# A nanobody against a Sphingomonas DUF4019 protein

This site asks a binder to satisfy two kinds of chemistry at once. Hydrophobic side chains from the target's helices lie beside a β-strand whose backbone needs hydrogen-bond partners, so a binder must cover greasy surface without stranding polar groups. The target is a DUF4019 domain-containing protein from Sphingomonas sp. Leaf339, and the binder is a 118-residue nanobody.

Target sequence: MTVRYEVMSLAGVAALLIAGPAAAEPGQYAGALKKMLSETAAGNCPADLMGDRLLAACKEQLPRMRTALVAEGPIKTMTFATAVGQGEERIETYDVTFTKGTTAKWQIGIFQNRKFQVTYSNG

Starting nanobody: QVQLQESGGGLVQAGGSLRLSCAASGTISDIFAMGWYRQAPGKEREFVATILRIGITNYADSVKGRFTISRDNAKNTVYLQMNSLKPEDTAVYYCAVYLTTWGSPAYWGQGTQVTVSS

Structure prediction before any mutation:
Amino acid sequence: MTVRYEVMSLAGVAALLIAGPAAAEPGQYAGALKKMLSETAAGNCPADLMGDRLLAACKEQLPRMRTALVAEGPIKTMTFATAVGQGEERIETYDVTFTKGTTAKWQIGIFQNRKFQVTYSNG
Amino acid sequence: QVQLQESGGGLVQAGGSLRLSCAASGTISDIFAMGWYRQAPGKEREFVATILRIGITNYADSVKGRFTISRDNAKNTVYLQMNSLKPEDTAVYYCAVYLTTWGSPAYWGQGTQVTVSS
């Protein structure tokens, strides 16, 4: 009973396909992160994606962040690295490579009330 | 102005443990996140771990299961417990502070040397 093949074969196949080892959900926030970085480089904080505190922080830092992102050039690649947290506390990490050749880790998450509450870089 | 003071670095043999501390002081209100980075000679600075004010942690793959980040919000202090140390963990470890939910670390410590001998 405890090691019965039906638990491992049928539920295992379905669970592996549904839950997948270590890959329950690939990155879900890449499009939003790309829009946030691209619009910030263009001088705009996307209010449709940013919760109130995140939007206020983006606007406060906009001249400095725009200058920094323009210096990096457009995004060349954005690769999902990992996720932490559950439900509305999920935060995804992306490796972002810019056309000037630099790569930085960016986090985006805490998706609440249809908007992101945090977006920050680990470098 | 925020000042960061790291401590706890040193020399340890492979397999050993160290605990780093970083206290933030100065004109501080709400710190969104605190973290640790490291830079080995001839390498770029790399992310080690972060902890948000609400307790969510994130780790570099190279340290998961061996390092544990924690924070004391009342003291604005972050800790890094480093277990099962390896020679490749040898680096200068920097404390970093994120003041807001947007962007990059606003303040950096001066660094503390960790050396792991084989």

All structures and outcomes here come from computation, and none from experiment. Numbering runs sequentially along each chain, without an antibody scheme. Each variant is made from the running best and compared with it. Mutated residues are the binder's, and the residues they contact are the target's.

## CDR3 along the target's strand

Binder G103 makes backbone hydrogen bonds with target T119 and S121. How would G103→N change the interaction?

Prediction: It would weaken it greatly. No reliable bound structure emerges, suggesting that this close backbone pairing leaves little room for a side chain.

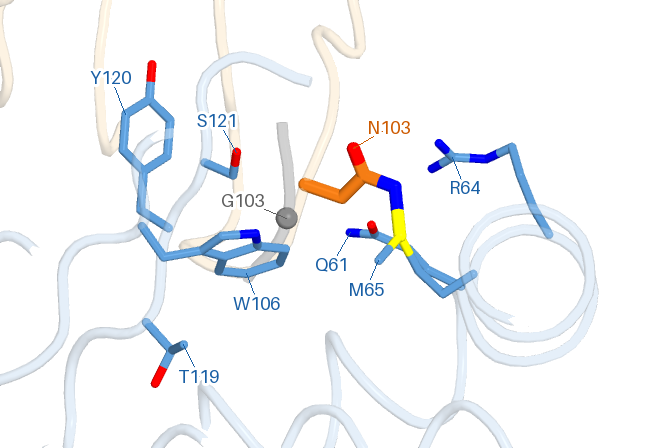
G103→N near target T119 and S121, with the old side chain gray, the new one orange and target residues blue. The close-ups each come from a single predicted structure, whose polar contacts are dashed; only those that persist from model to model count as bonds in the text.

Binder Y98 lies against Y120 and S121, and hydrogen-bonds to N122 and the S121 backbone. With Y98→F, would the binder hold on more firmly?

Prediction: Yes, more firmly, and this becomes the running best. Phenylalanine keeps the packing without either hydrogen bond. Those bonds may not repay the cost of stripping water from the hydroxyl.

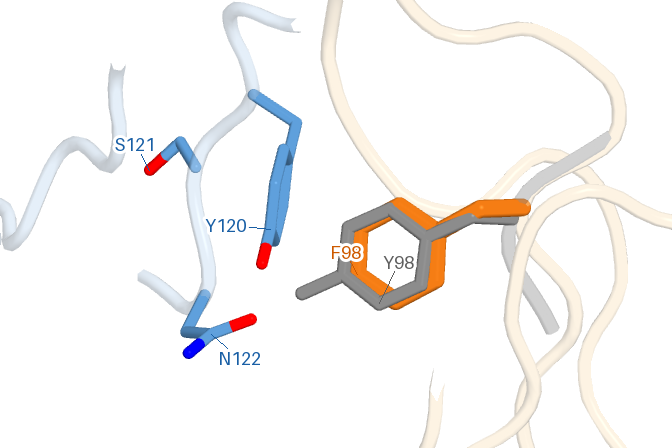
Y98→F beside target Y120, S121 and N122.

Is the binder improved by G103→Y, which puts a ring where glycine pairs with T119 and S121?

Prediction: It appears not; binding worsens sharply. The binder shifts, and tyrosine meets M65, S121 and Q61 without the original pairing. Binder Y37 and F47 lose target N122, and binder R53 approaches the like-charged target R53. The ring probably cannot fit the original arrangement.

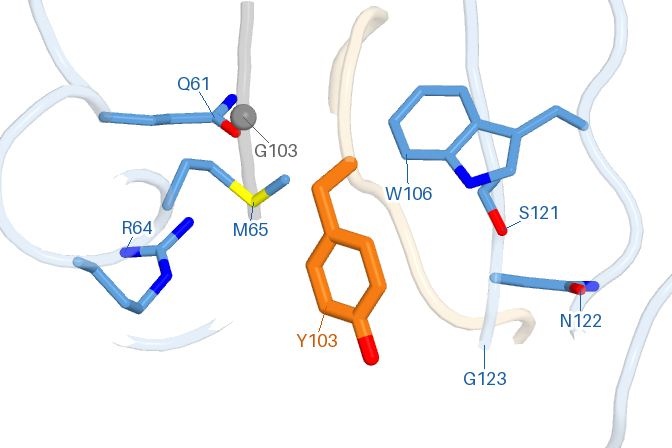
G103→Y near target Q61, M65 and S121.

Binder T101 touches V118 and hydrogen-bonds to the backbones of Q117 and T119. Does T101→M make the binder stickier?

Prediction: No, less sticky. Methionine keeps the V118 and T119 contacts and reaches target R53 and L54, but loses the Q117 bond. The added packing apparently cannot replace threonine's hydroxyl.

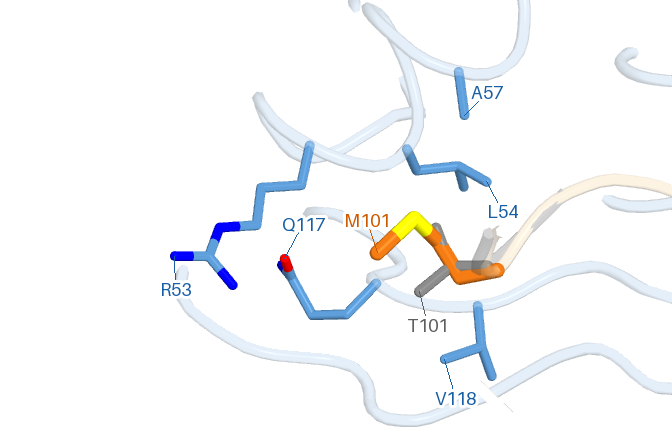
T101→M among target R53, L54, Q117 and V118.

Binder S104 only grazes S121. Is S104→P affinity-enhancing, affinity-reducing or affinity-neutral?

Prediction: Affinity-enhancing, so it joins Y98→F in the running best. Proline rests against M65, adding a hydrophobic contact, and its ring may also steady the loop.

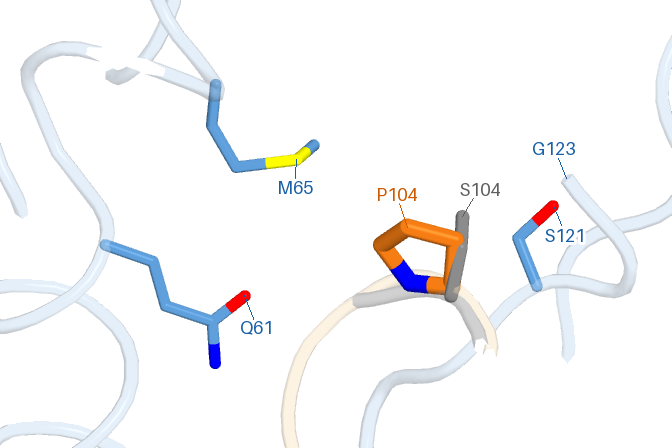
S104→P near target M65 and S121.

## CDR2 and the flank of CDR3

Binder I56 sits against E89 and I91. How would I56→L change the interaction?

Prediction: It likely wouldn't change it, and isoleucine stays. Leucine keeps I91 and trades E89 for V84 and G85. This patch seems to accept either hydrophobic shape.

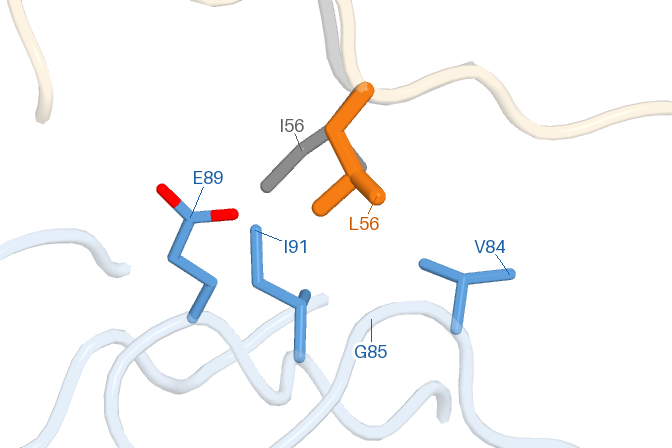
I56→L among target V84, G85, E89 and I91.

Binder P105 has only a glancing contact with S121. Would P105→M give a firmer hold?

Prediction: No, a much looser one. Methionine reaches Q61 and binder D30 gains a salt bridge with target R53, but binder F98 loses S121 and binder T100 loses A57. Proline probably matters by shaping the loop for its neighbours.

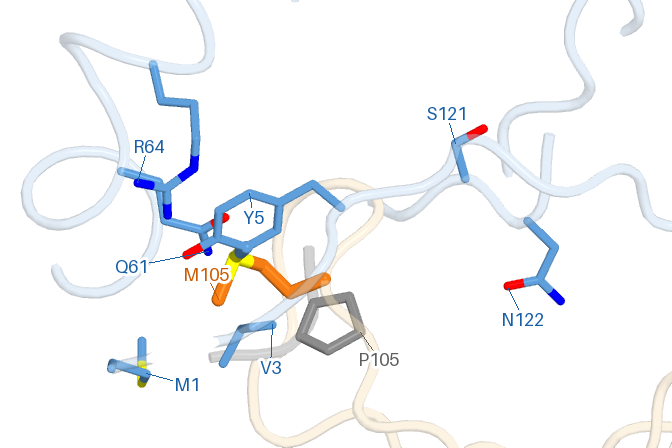
P105→M near target Q61 and S121.

## CDR1 and the tip of CDR3

Binder F32, in CDR1, covers V118 and Y120. Is the binder improved by F32→I?

Prediction: It appears not; binding worsens greatly, with no dependable model of the complex. A branched aliphatic group may not span both residues as the flat ring does.

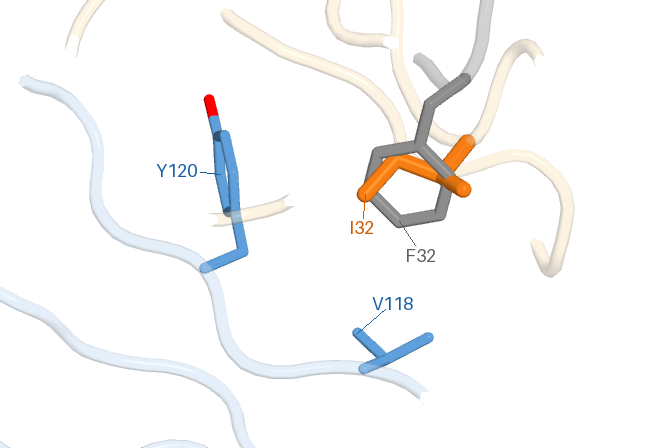
F32→I beside target V118 and Y120.

Binder T100 touches A57 and hydrogen-bonds to Q61. Does T100→L make the binder stickier?

Prediction: No, far less sticky. Leucine keeps A57 but loses the Q61 bond, and binder F98 comes away from S121. A small polar side chain seems better suited to this face of the helix.

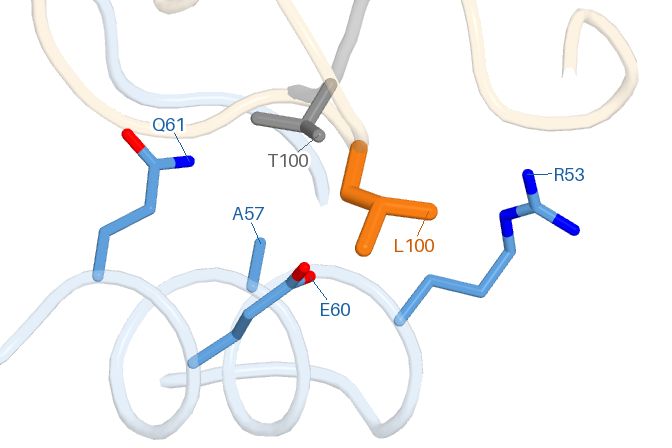
T100→L beside target A57 and Q61.

Binder W102 nestles among M36, T40, M50, L54, A57, C58, Q61, M65 and T119, with a backbone hydrogen bond to Q61. Does W102→H enhance affinity, reduce it or leave it alone?

Prediction: Strongly affinity-reducing. The binder finds no convincing placement. Histidine is smaller and more polar, and probably leaves this largely hydrophobic pocket underfilled.

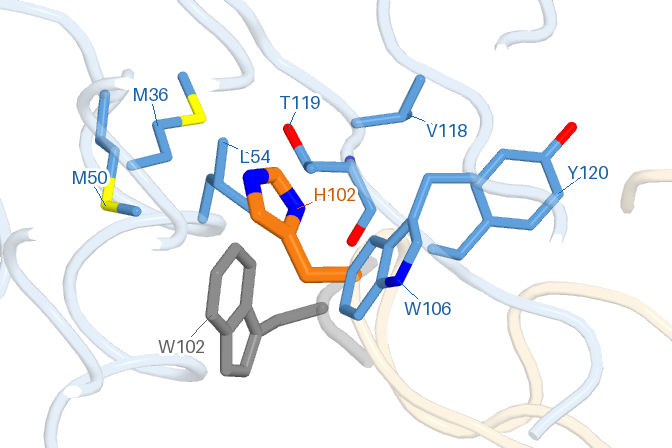
W102→H, laid onto the earlier design's pose, among target M36, M50, L54 and T119.

How would T101→F, replacing the threonine that contacts Q117, V118 and T119, change the interaction?

Prediction: It would weaken it greatly. Like methionine, phenylalanine reaches target R53 and L54 and gives up the Q117 bond. Binder F98 also loses S121 and binder P104 loses M65, suggesting that the rigid ring displaces the loop.

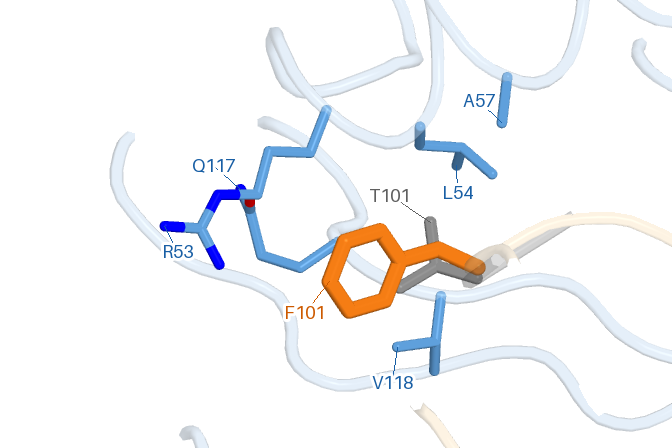
T101→F among target R53, L54, Q117 and V118.

With F32→H, which changes the ring over V118 and Y120, would the binder hold on more firmly?

Prediction: No, much less firmly. Histidine keeps Y120 but loses V118, although binder I56 gains V84 and binder W102 gains W106. Aromaticity alone seems insufficient without phenylalanine's size and nonpolar surface.

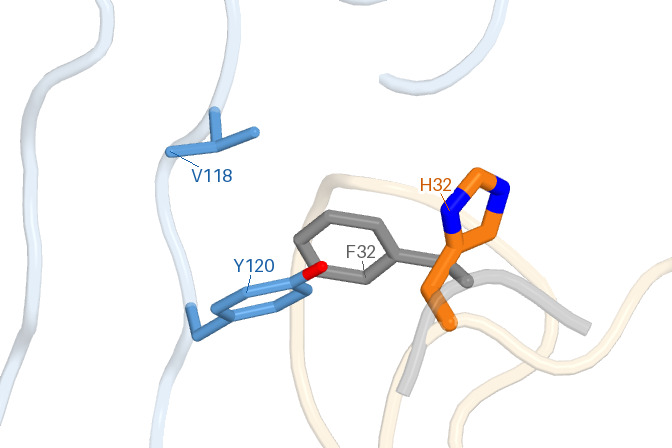
F32→H beside target V118 and Y120.

Is the binder improved by W102→I, at the position that fills the pocket between the helices and T119?

Prediction: It appears not; binding worsens severely, and no credible complex forms. Isoleucine is hydrophobic but much smaller, so the pocket probably needs tryptophan's volume too.

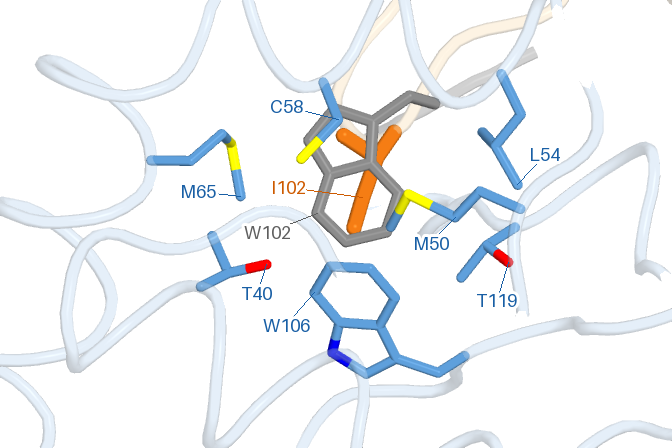
W102→I among target T40, M50, L54, C58 and M65.

Does F32→V, again at the residue covering V118 and Y120, make the binder stickier?

Prediction: No, far less sticky. As with isoleucine, the binding mode is unresolved, which fits a need for a broad nonpolar ring.

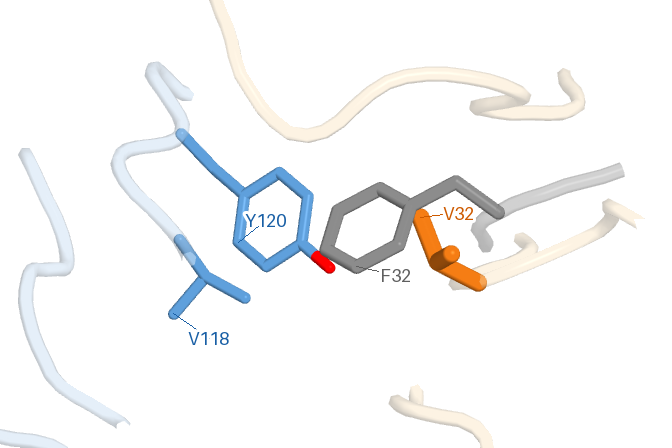
F32→V beside target V118 and Y120.

## The edge and face of the sheet

G103→D places a charge where glycine pairs with T119 and S121. Is it affinity-enhancing, affinity-reducing or affinity-neutral?

Prediction: Strongly affinity-reducing. Aspartate forms a salt bridge with R64, touches M65 and bonds through its backbone to Q61 and R64, but the strand pairing at this position disappears. Binder N58 loses T93 and binder F98 loses Y120. The new contacts apparently cannot make up for these losses.

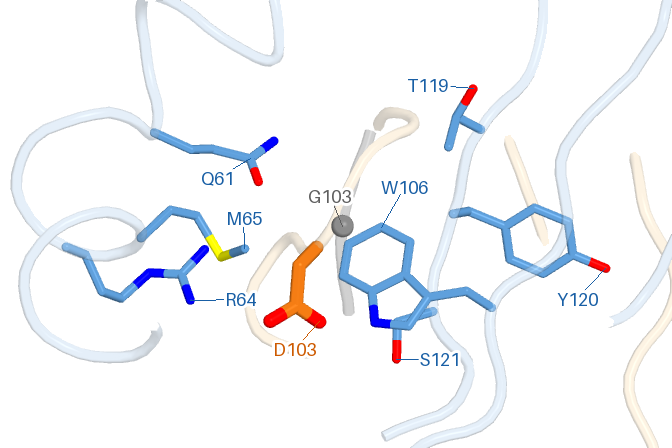
G103→D near target Q61, R64, M65 and T119.

How would G103→L, a nonpolar mutation at the same glycine beside T119 and S121, change the interaction?

Prediction: It would weaken it greatly, leaving no trustworthy bound structure. Polar, aromatic, charged and aliphatic replacements all fare badly, pointing to limited space or a backbone shape that favors glycine.

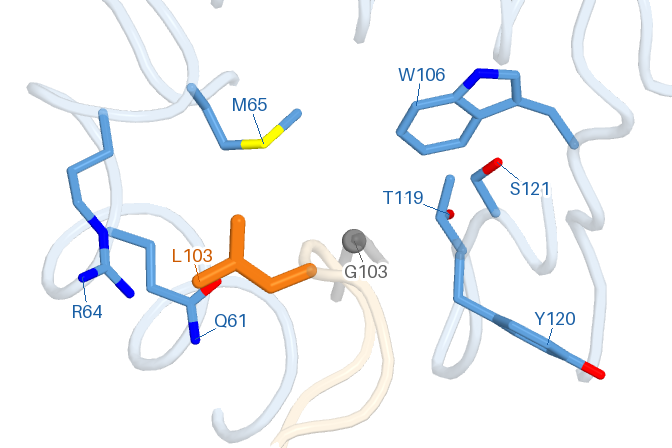
G103→L near target T119, Y120 and S121.

Binder N58, in CDR2, hydrogen-bonds to T93. Would N58→Q give a firmer hold?

Prediction: Yes, a firmer one, and it enters the running best. Glutamine keeps T93, adds hydrogen bonds to Y120 and N122, and lies against V84 and Q107. Its extra methylene probably brings the amide within reach of more partners.

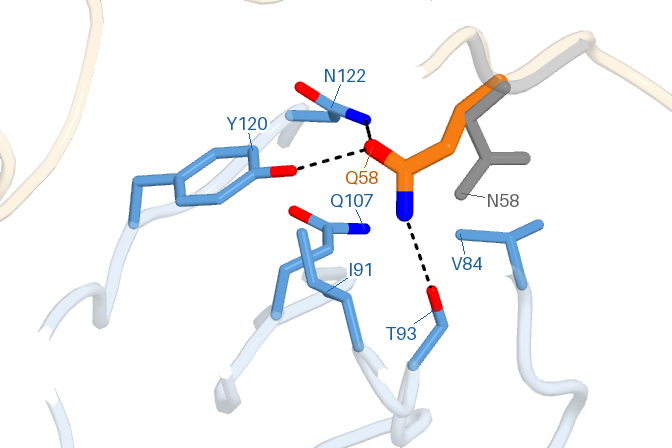
N58→Q among target V84, T93, Q107, Y120 and N122.

## What the target wants

The best design carries Y98→F + S104→P + N58→Q. It is predicted to bind far better than the starting nanobody, with a confidently modelled interface.

Final nanobody: QVQLQESGGGLVQAGGSLRLSCAASGTISDIFAMGWYRQAPGKEREFVATILRIGITQYADSVKGRFTISRDNAKNTVYLQMNSLKPEDTAVYYCAVFLTTWGPPAYWGQGTQVTVSS

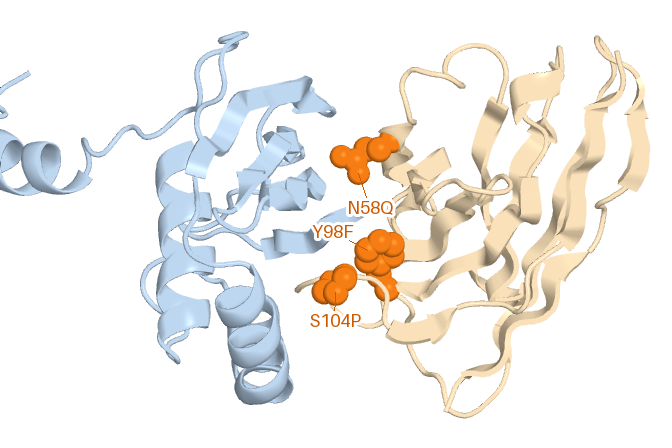
The final complex, with the target pale blue, the binder pale orange and side chains that differ from the start as orange spheres.

The predictions favor a CDR3 that anchors W102 among the target's helices while T101 and G103 pair with its strand at T119 and S121. Binder positions 100 and 101 prefer small, polar threonine over the larger hydrophobic residues tried. Proline suits 104, against target M65, and 105, where it probably shapes the loop.

On the target's sheet, the predictions favor phenylalanine at binder positions 32 and 98, both against Y120, along with glutamine at 58 and either isoleucine or leucine at 56. Binder Y37, F47 and T50 also contact target N122, though no variant tests them.

The models argue against adding a side chain at binder position 103, shrinking W102 or F32, or trading the loop's existing fit for extra packing or a salt bridge.